The target is a DUF3768 domain-containing protein from Alphaproteobacteria. Its site spans helices, a loop and a short strand, with a hydrophobic centre and charged flanks.

Target sequence: MSARIAELNDLLRTTFLTGRVVFTEGIRALPDDKREAVITAVRTFSAFTEGDDPYGEHDFGAFEIEEVGTVFWKIDYYDADYQYLSPDPAEPAVTRRVLTIMLAEEY

Starting antibody Fv: VH: EVQLVQSGAEVKKPGASVKVSCKASGYTFTDYDYHWVRQAPGQGLEWIGGIFGGNGLPVYRRKFQGRVTMTADTSTSTVYMELSSLRSEDTAVYYCARLSLLFYFDVWGQGTLVTVSS VL: DVQVTQSPSSLSASVGDRVTITCRSSQSVDPHLEPYLPSWYLHKPGKAPQLLIYEASKRASGVPDRFSGSGSGTDFTLTISSLQPEDFATYYCMQIAEGQITFGQGTKVEIK

Co-folded model of the target and the binder:
């Protein structure tokens, strides 16, 4: 159930290869070293809390980067055409995952 | 010095398995991906799959799904690729490479020749 | 699956020639996914591949300025403005799409 969804989300969050990755304008505009720091922090993220992760899905997180501020990341589940919500987020065959990385003020 | 050092050449029979190691040094192992790319004689470069050093979660090229297993050992800063059910067309030089944080291969191992022959 | 096609598959050229190699993807590179812009590698027999260009147009450290990259969408280009004797090699583009990393089939550059 949520454990399977968390596994799939962790795979996308850490590899960036099992779904679509979107950087918002604020993230794209960062210098290389700050973008690398943001990417490292997303890929190594483990600070899931009941407040931010109430269903244990590992689909959202927040962290601070020096001189950048607060960064959010979020995974959304779409159907194969990116038009509607996924019919089953635990089933990769019918799900397209999108990881969005953004500044907090862009959320 | 940032480097990737691979295990030595292997000779295998069809149907066997091979396990190649790739030891990283000179940087924080757990911050990076490690990928395997091979080149068969007369062929181009072919991506096999990769693994994140931070959590040991692999992603495989669909062609190799079911035949390849990648693992990471953080205590030795080493990644492994095991390819099973070997065929003669698996004869190749196998490279490990580090995927940079901006998604290009910036550090390469020296290559490991795997020969599959009856 | 994403298809990545390089053109030409081989070429012969003289020292000093301008050489252009193209890389075409069956899928457009999303401009909002900057980390997935293509990269270019040089490969000589018996040696590991060597990074030349990353993020479509940025030269890797130590790469001479005769190498340049350009392009967008589905079409990307590596240019060698004045071919040198050490540039005989096979060149590969690499793209990432839909959870897969794909190399072009390679372009072998030979001296005439």
């Amino acid at each position: 159930m949520s454990a399977r969804i968390a596994e799939l989300n962790d795979l996308l969050r850490t590899t960036f290869l099992t779904g679509r990755v979107v950087f918002t304008e604020g993230i794209r505009a960062l210098p290389d070293d700050k973008r690398e720091a943001v990417i490292t922090a997303v890929r190594t993220f483990s600070a899931f809390t009941e407040g931010d992760d109430p269903y244990g899905e590992h689909d959202f997180g927040a962290f601070e980067i020096e001189e950048v501020g607060t960064v959010f990341w979020k995974i959304d589940y779409y159907d194969a055409d990116y038009q509607y919500l996924s019919p089953d987020p635990a089933e990769p065959a019918v799900t397209r995952r999108v990881l969005t990385i953004m500044l907090a003020e862009e959320y | 010095e940032v480097q990737l050092v691979q295990s030595g050449a292997e000779v295998k029979k069809p149907g066997a398995s091979v396990k190649v190691s790739c030891k990283a040094s000179g940087y924080t192992f757990t911050d990076y991906d490690y990928h395997w790319v091979r080149q068969a004689p007369g062929q181009g470069l072919e991506w096999i799959g990769g693994i994140f050093g931070g959590n040991g979660l692999p992603v495989y090229r669909r062609k190799f799904q079911g035949r390849v297993t990648m693992t990471a050992d953080t205590s030795t800063s080493t990644v492994y690729m095991e390819l099973s059910s070997l065929r003669s067309e698996d004869t190749a030089v196998y490279y490990c490479a580090r995927l940079s944080l901006l998604f290009y291969f910036d550090v390469w191992g020296q290559g490991t020749l795997v020969t599959v022959s009856s | 699956d994403v298809q990545v096609t390089q053109s030409p598959s081989s070429l012969s050229a003289s020292v000093g020639d301008r050489v252009t190699i193209t890389c075409r993807s069956s899928q457009s590179v999303d401009p909002h996914l900057e980390p997935y812009l293509p990269s270019w590698y040089l490969h000589k027999p018996g040696k590991a591949p060597q990074l030349l260009i990353y993020e479509a147009s940025k030269r890797a450290s130590g790469v001479p300025d005769r190498f340049s990259g350009s392009g967008s969408g589905t079409d990307f280009t590596l240019t060698i403005s004045s071919l040198q004797p050490e540039d005989f090699a096979t060149y590969y583009c690499m793209q990432i799409a839909e959870g897969q990393i794909t190399f072009g089939q390679g372009t072998k550059v030979e001296i005439k």

All structures and mutation effects were computed by a predictive model, not measured. Numbering is sequential along each chain; binder residues are marked VH or VL, and unmarked residues are the target's. Each step was compared with the reference, the best design so far.

Step 1 combined VH D31Y and VH L102R. The aspartate had grazed Thr40, Arg43 and Thr44, while the leucine lay against Asp32, Arg35 and Glu36. The predicted verdict was an equivalent binder. The tyrosine packed on both threonines, and the arginine formed salt bridges with Asp32 and Glu36. Its nearness to Arg35 and the loss of two VL salt bridges may have offset this.

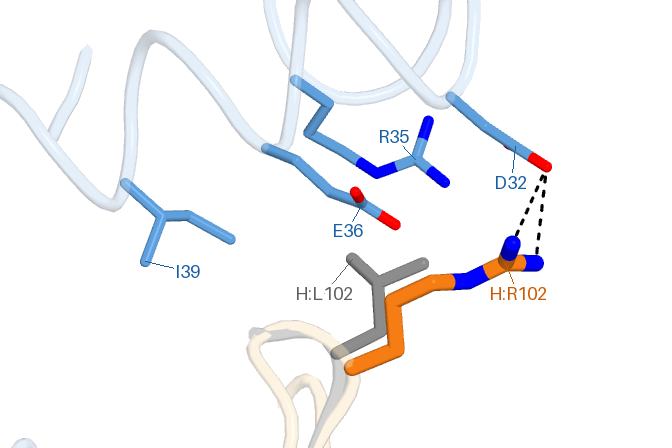
VH L102R beside Asp32, Arg35 and Glu36, with the old side chain gray, the new one orange and target residues blue. The close-ups each come from a single predicted structure, whose polar contacts are dashed; a bond that most other predictions lack is treated as absent in the text.

Step 2 paired VH V59L with VL H32Y. The valine had touched Leu11, Thr15, Leu17 and Thr18; the histidine hydrogen-bonded to Arg28. The model indicated unaltered binding. The leucine kept only Leu17 and the tyrosine just brushed Val22, suggesting the lost contacts were dispensable.

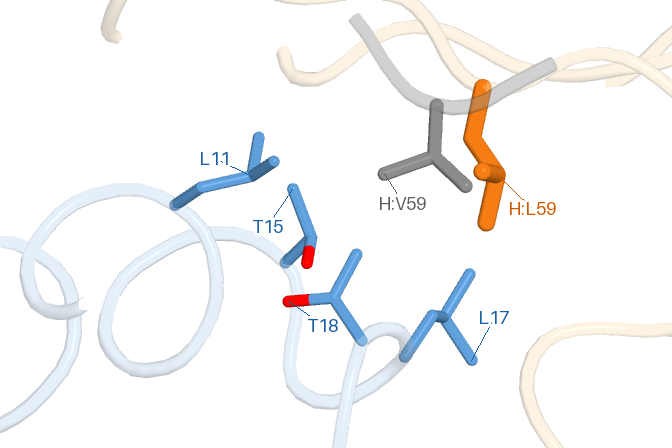
VH V59L with Leu11, Thr15, Leu17 and Thr18.

Step 3 tried VH F103Q and VL G99F. The original ring had rested on Phe16 and Ile39, and the glycine shared a backbone hydrogen bond with Leu17. The variant was predicted to perform like the reference. Glutamine made little contact, but VL Phe99 kept the bond and added Thr18, perhaps compensating.

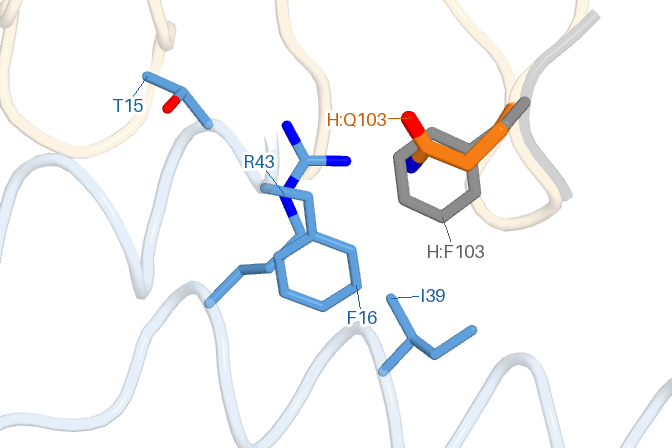
VH F103Q with Phe16, Ile39 and Arg43.

Step 4 made VH D31S, at the aspartate skirting Thr40, and VH F52W, at a ring lying on Thr14 and Arg43. The computed effect on binding was neutral. Serine held no lasting contact, while tryptophan kept both partners, so either aromatic apparently served.

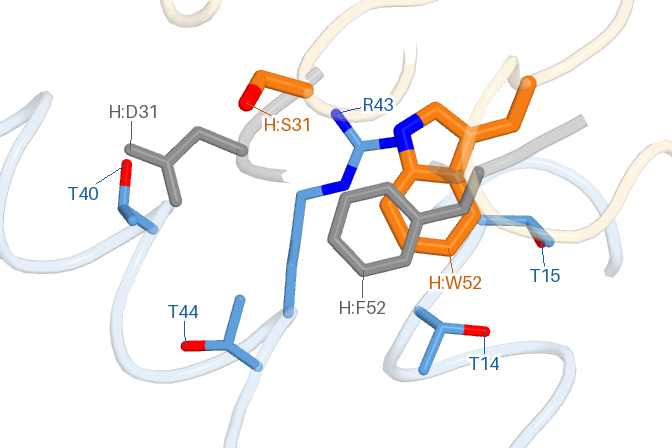
VH F52W and VH D31S with Thr14, Thr40, Arg43 and Thr44.

Step 5 introduced VL E34N and VL Y36F. The glutamate had paired with Arg35; the tyrosine touched Phe16 and Val21 and hydrogen-bonded to the Phe16 backbone. This made for an unchanged binder in the model. Both polar links disappeared, but the ring's packing remained and seemed sufficient.

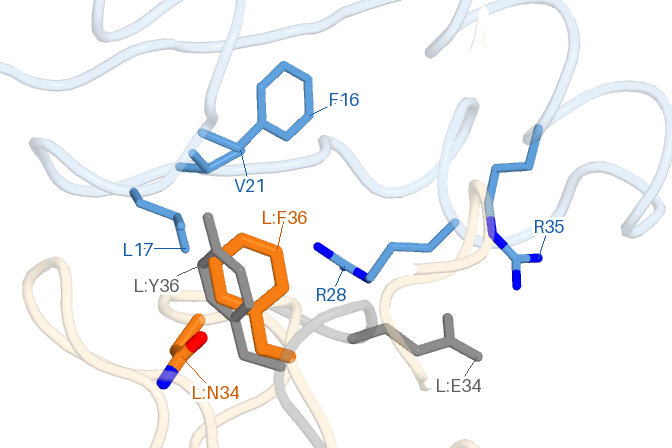
VL Y36F and VL E34N with Phe16, Val21 and Arg35.

Step 6 brought VH L101G, where leucine had leaned on Glu36, and VL H32I, at the histidine holding Arg28. The computed verdict was a comparable binder. Both replacements only skimmed the target, and VL Gly99 lost its bond to Leu17. The contacts do not explain this tolerance.

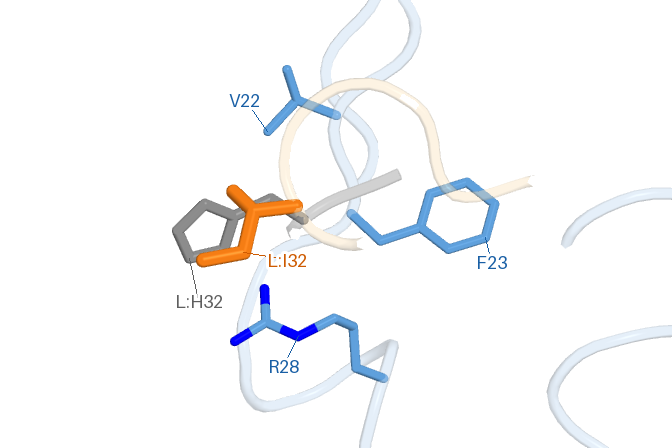
VL H32I with Val22, Phe23 and Arg28.

Step 7 combined VH L101V and VL P35L, whose original residues touched Glu36 and Phe23, respectively. Modelled binding stayed about the same. Valine added Ile39, and leucine added Phe16 and Val21, including a backbone hydrogen bond to the latter. Extra hydrophobic contact here apparently brought little.

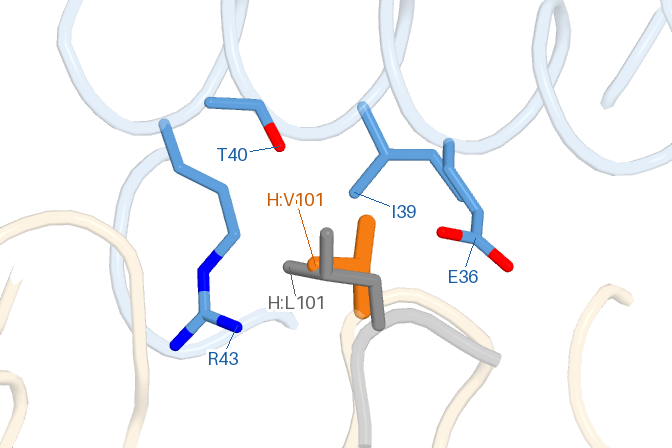
VH L101V with Glu36 and Ile39.

Step 8 tried VH H35A and VL L33N. The histidine had scarcely reached Leu17, and the leucine sat against Val22. The variant was predicted to underperform the reference. No reliable binding pose emerged. Alanine may have removed support beneath the loops, or asparagine may have suited a hydrophobic neighbour poorly; neither was tested alone.

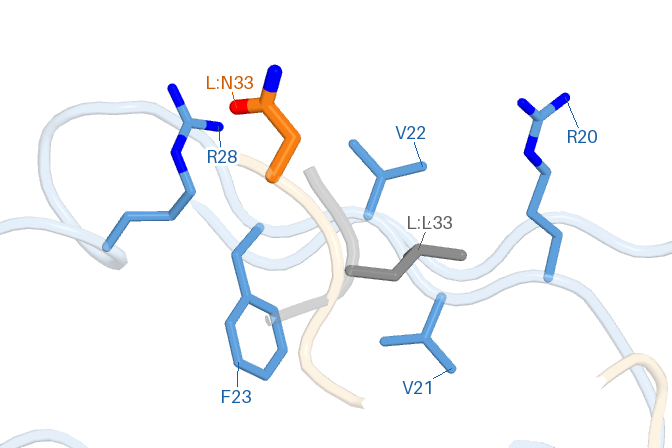
VL L33N, laid onto the reference pose, with Val21, Val22 and Phe23.

Step 9 made VL H32W and VL G99S, at the residues hydrogen-bonded to Arg28 and Leu17, respectively. The predicted effect was neutral. Tryptophan spread over Thr24, Glu25 and Arg28, while serine bonded to the Leu17 backbone and touched Thr18. Covering more of this edge seemed to add little.

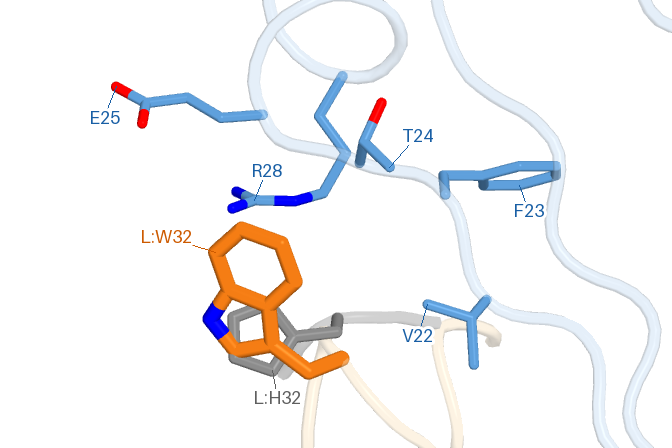
VL H32W with Thr24, Glu25 and Arg28.

Step 10 paired VH P58G with VH L101I. The proline had grazed Leu11, and the leucine met Glu36. The result was an essentially unchanged binder by prediction. Glycine stayed marginal and isoleucine added Ile39, possibly balanced by packing lost elsewhere at Thr15, Arg28 and Asp32.

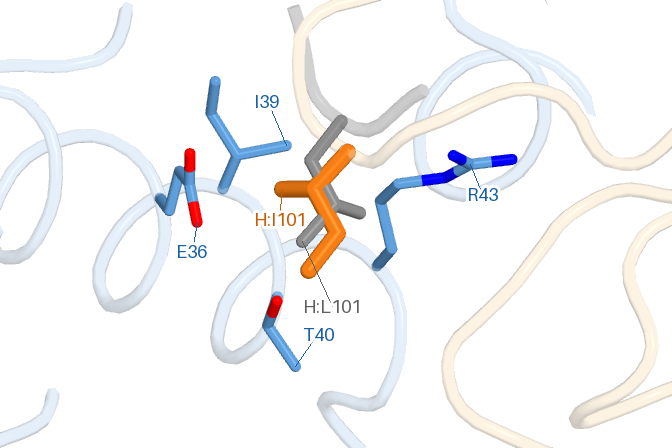
VH L101I with Glu36 and Ile39.

Step 11 combined VH L102R, at the leucine against Asp32, Arg35 and Glu36, with VL P35L, at the proline on Phe23. The model's verdict was an equivalent binder. Arginine paired with Asp32, and the new leucine covered Phe16, Val21 and Phe23. Packing lost by neighbouring VL residues may have cancelled any gain.

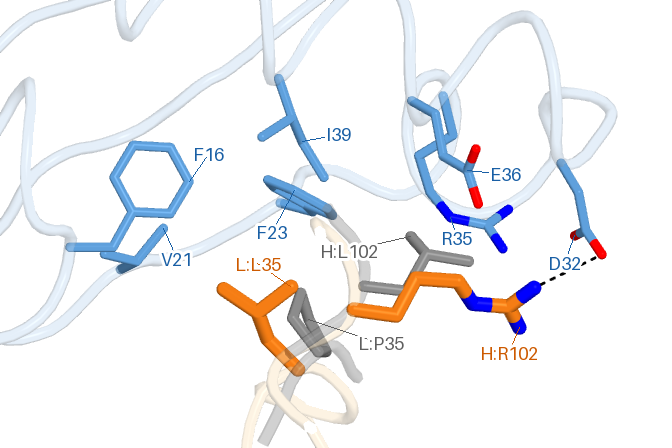
VH L102R and VL P35L with Phe16, Val21, Phe23, Asp32 and Arg35.

Step 12 joined VH L102R, at that same leucine, to VL A97G, where alanine had no lasting target contact. The model indicated greatly improved binding, and this became the reference. Arginine bridged Asp32 and Glu36, the glycine made no steady contact, and VL Tyr36 switched its hydrogen bond from the Phe16 backbone to that of Val21. Since the arginine had appeared in two neutral pairs, it cannot take sole credit; glycine may have let the loops settle differently.

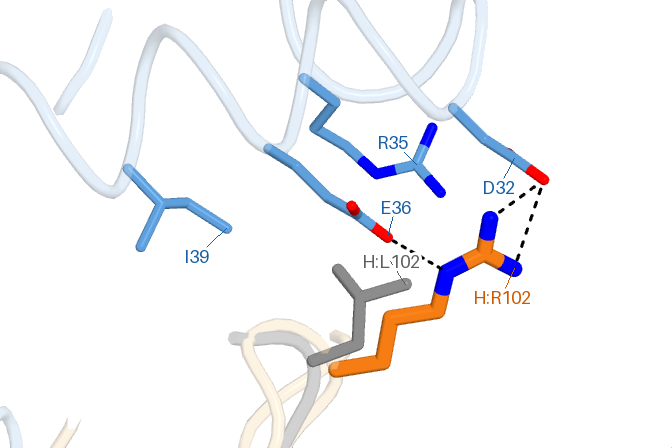
VH L102R with Asp32, Arg35 and Glu36.

Step 13 tried VH L101Y and VL H32Y, at residues resting on Glu36 and Arg28, respectively. The variant was predicted to fall far below the reference. VH Tyr101 touched Glu36 and Ile39, VL Tyr32 made only glancing contacts, and VH Val59 lost Leu17 and Thr18. The VL mutation had been tolerated in step 2, so the bulky VH ring is the likelier cause, although the background differed.

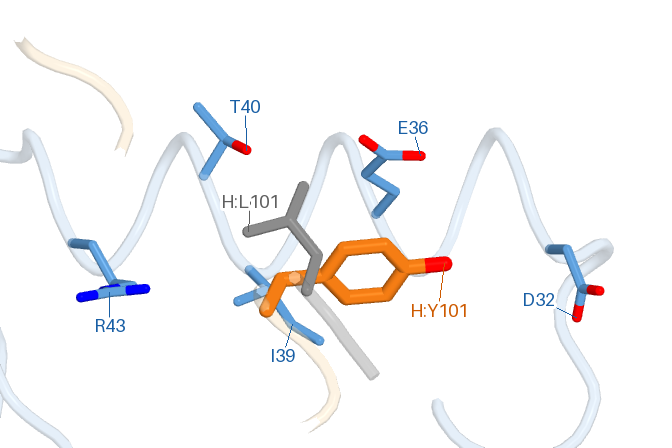
VH L101Y with Glu36, Ile39 and Thr40.

Step 14 introduced VH D33L and VL H32L. The aspartate had formed a salt bridge with Arg43, and the histidine lay on Arg28. The computed effect on binding was strongly positive, and both mutations were carried forward. VH Leu33 packed against Thr15 and Arg43, VL Leu32 only skimmed the target, and VL Tyr36 returned to the Phe16 backbone. Leucine may have spared the cost of burying an aspartate's charge, though neither mutation was isolated.

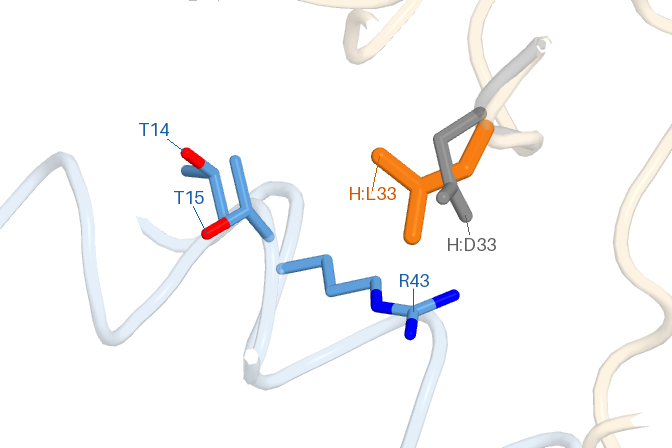
VH D33L with Thr14, Thr15 and Arg43.

Step 15 paired VH N55S with VH F103W. The asparagine had hydrogen-bonded to Thr14, and the phenylalanine now nestled among Phe16, Phe23 and Ile39. This made for a much worse predicted binder. Serine hardly reached Thr14, and tryptophan kept Phe16 but exchanged Phe23 and Ile39 for Arg43. Either the missing bond or an oversized ring could be responsible.

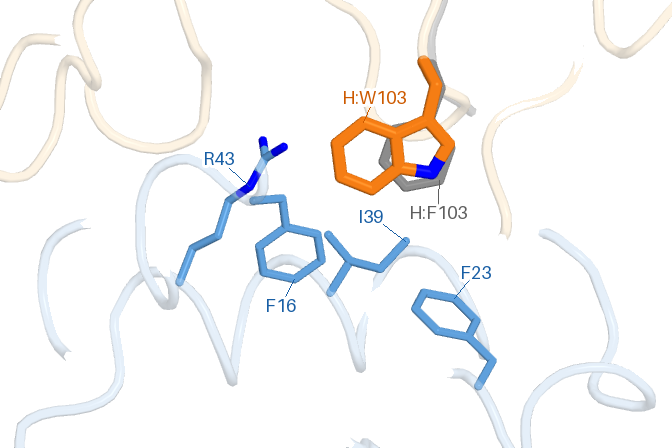
VH F103W with Phe16, Phe23, Ile39 and Arg43.

Step 16 made VH D31Y and VL L32F. The aspartate had brushed Thr40 and Thr44, and the leucine Val22, Phe23 and Arg28. The predicted verdict was a comparable binder. Tyrosine settled on both threonines and phenylalanine on Arg28, again suggesting that these peripheral contacts mattered little.

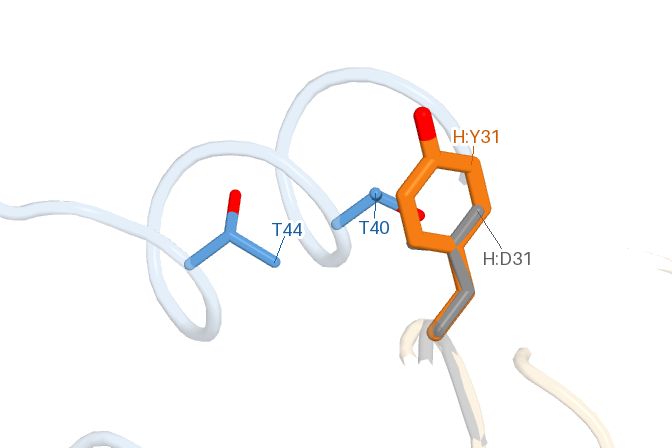
VH D31Y with Thr40 and Thr44.

Step 17 combined VH F52L and VL Y36F. The phenylalanine had covered Thr14 and Arg43, and the tyrosine bonded to the Phe16 backbone. Modelled binding was severely impaired. Leucine kept only Thr14, while VL Phe36 lost the bond and touched Val21. Step 5 had tolerated losing the hydroxyl, which points to the missing VH ring, though the bond may have mattered more in this reference.

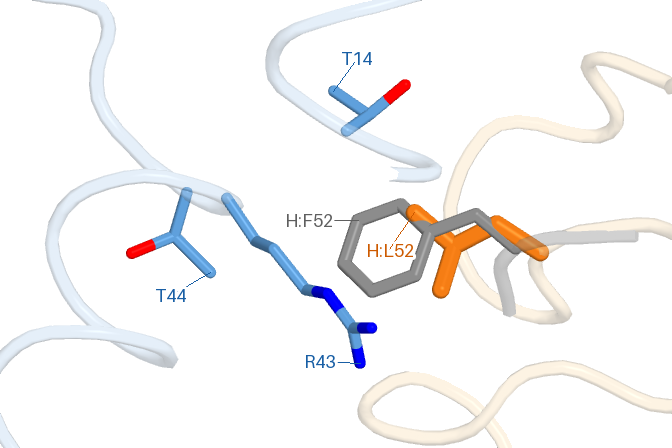
VH F52L with Thr14, Arg43 and Thr44.

The best design came from step 14 and carried VH D33L, VH L102R, VL H32L and VL A97G. It was predicted to bind far better than the start, with a confidently modelled interface.

Final sequence: VH: EVQLVQSGAEVKKPGASVKVSCKASGYTFTDYLYHWVRQAPGQGLEWIGGIFGGNGLPVYRRKFQGRVTMTADTSTSTVYMELSSLRSEDTAVYYCARLSLRFYFDVWGQGTLVTVSS VL: DVQVTQSPSSLSASVGDRVTITCRSSQSVDPLLEPYLPSWYLHKPGKAPQLLIYEASKRASGVPDRFSGSGSGTDFTLTISSLQPEDFATYYCMQIGEGQITFGQGTKVEIK

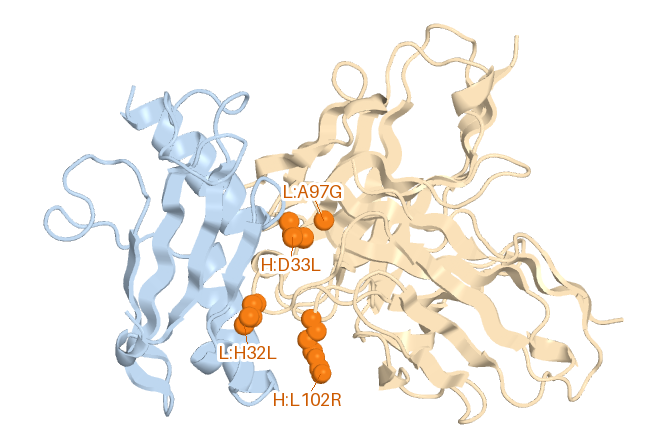
The final complex, with the target pale blue, the binder pale orange and side chains differing from the start as orange spheres.

For this target, the predictions favor a hydrophobic centre: VH Phe103 against Phe16, Phe23 and Ile39, VH Leu57 and VH Val59 around Leu11, and VL Pro35 on the strand. Near Arg43 they favor leucine at VH 33 and an aromatic at VH 52, and near Asp32 and Glu36 an arginine at VH 102, accompanied by glycine at VL 97. Hydrogen bonds from VH Asn55, VL Tyr36 and the VL Gly99 backbone complete the modelled interface, while larger rings at VH 31 or VL 32 brought no evident gain. With the caution that mutations came in pairs, the predictions argue against bulkier residues at VH 101 or VH 103, shortening VH Asn55, losing the ring at VH 52, and replacing VH His35 and VL Leu33 together.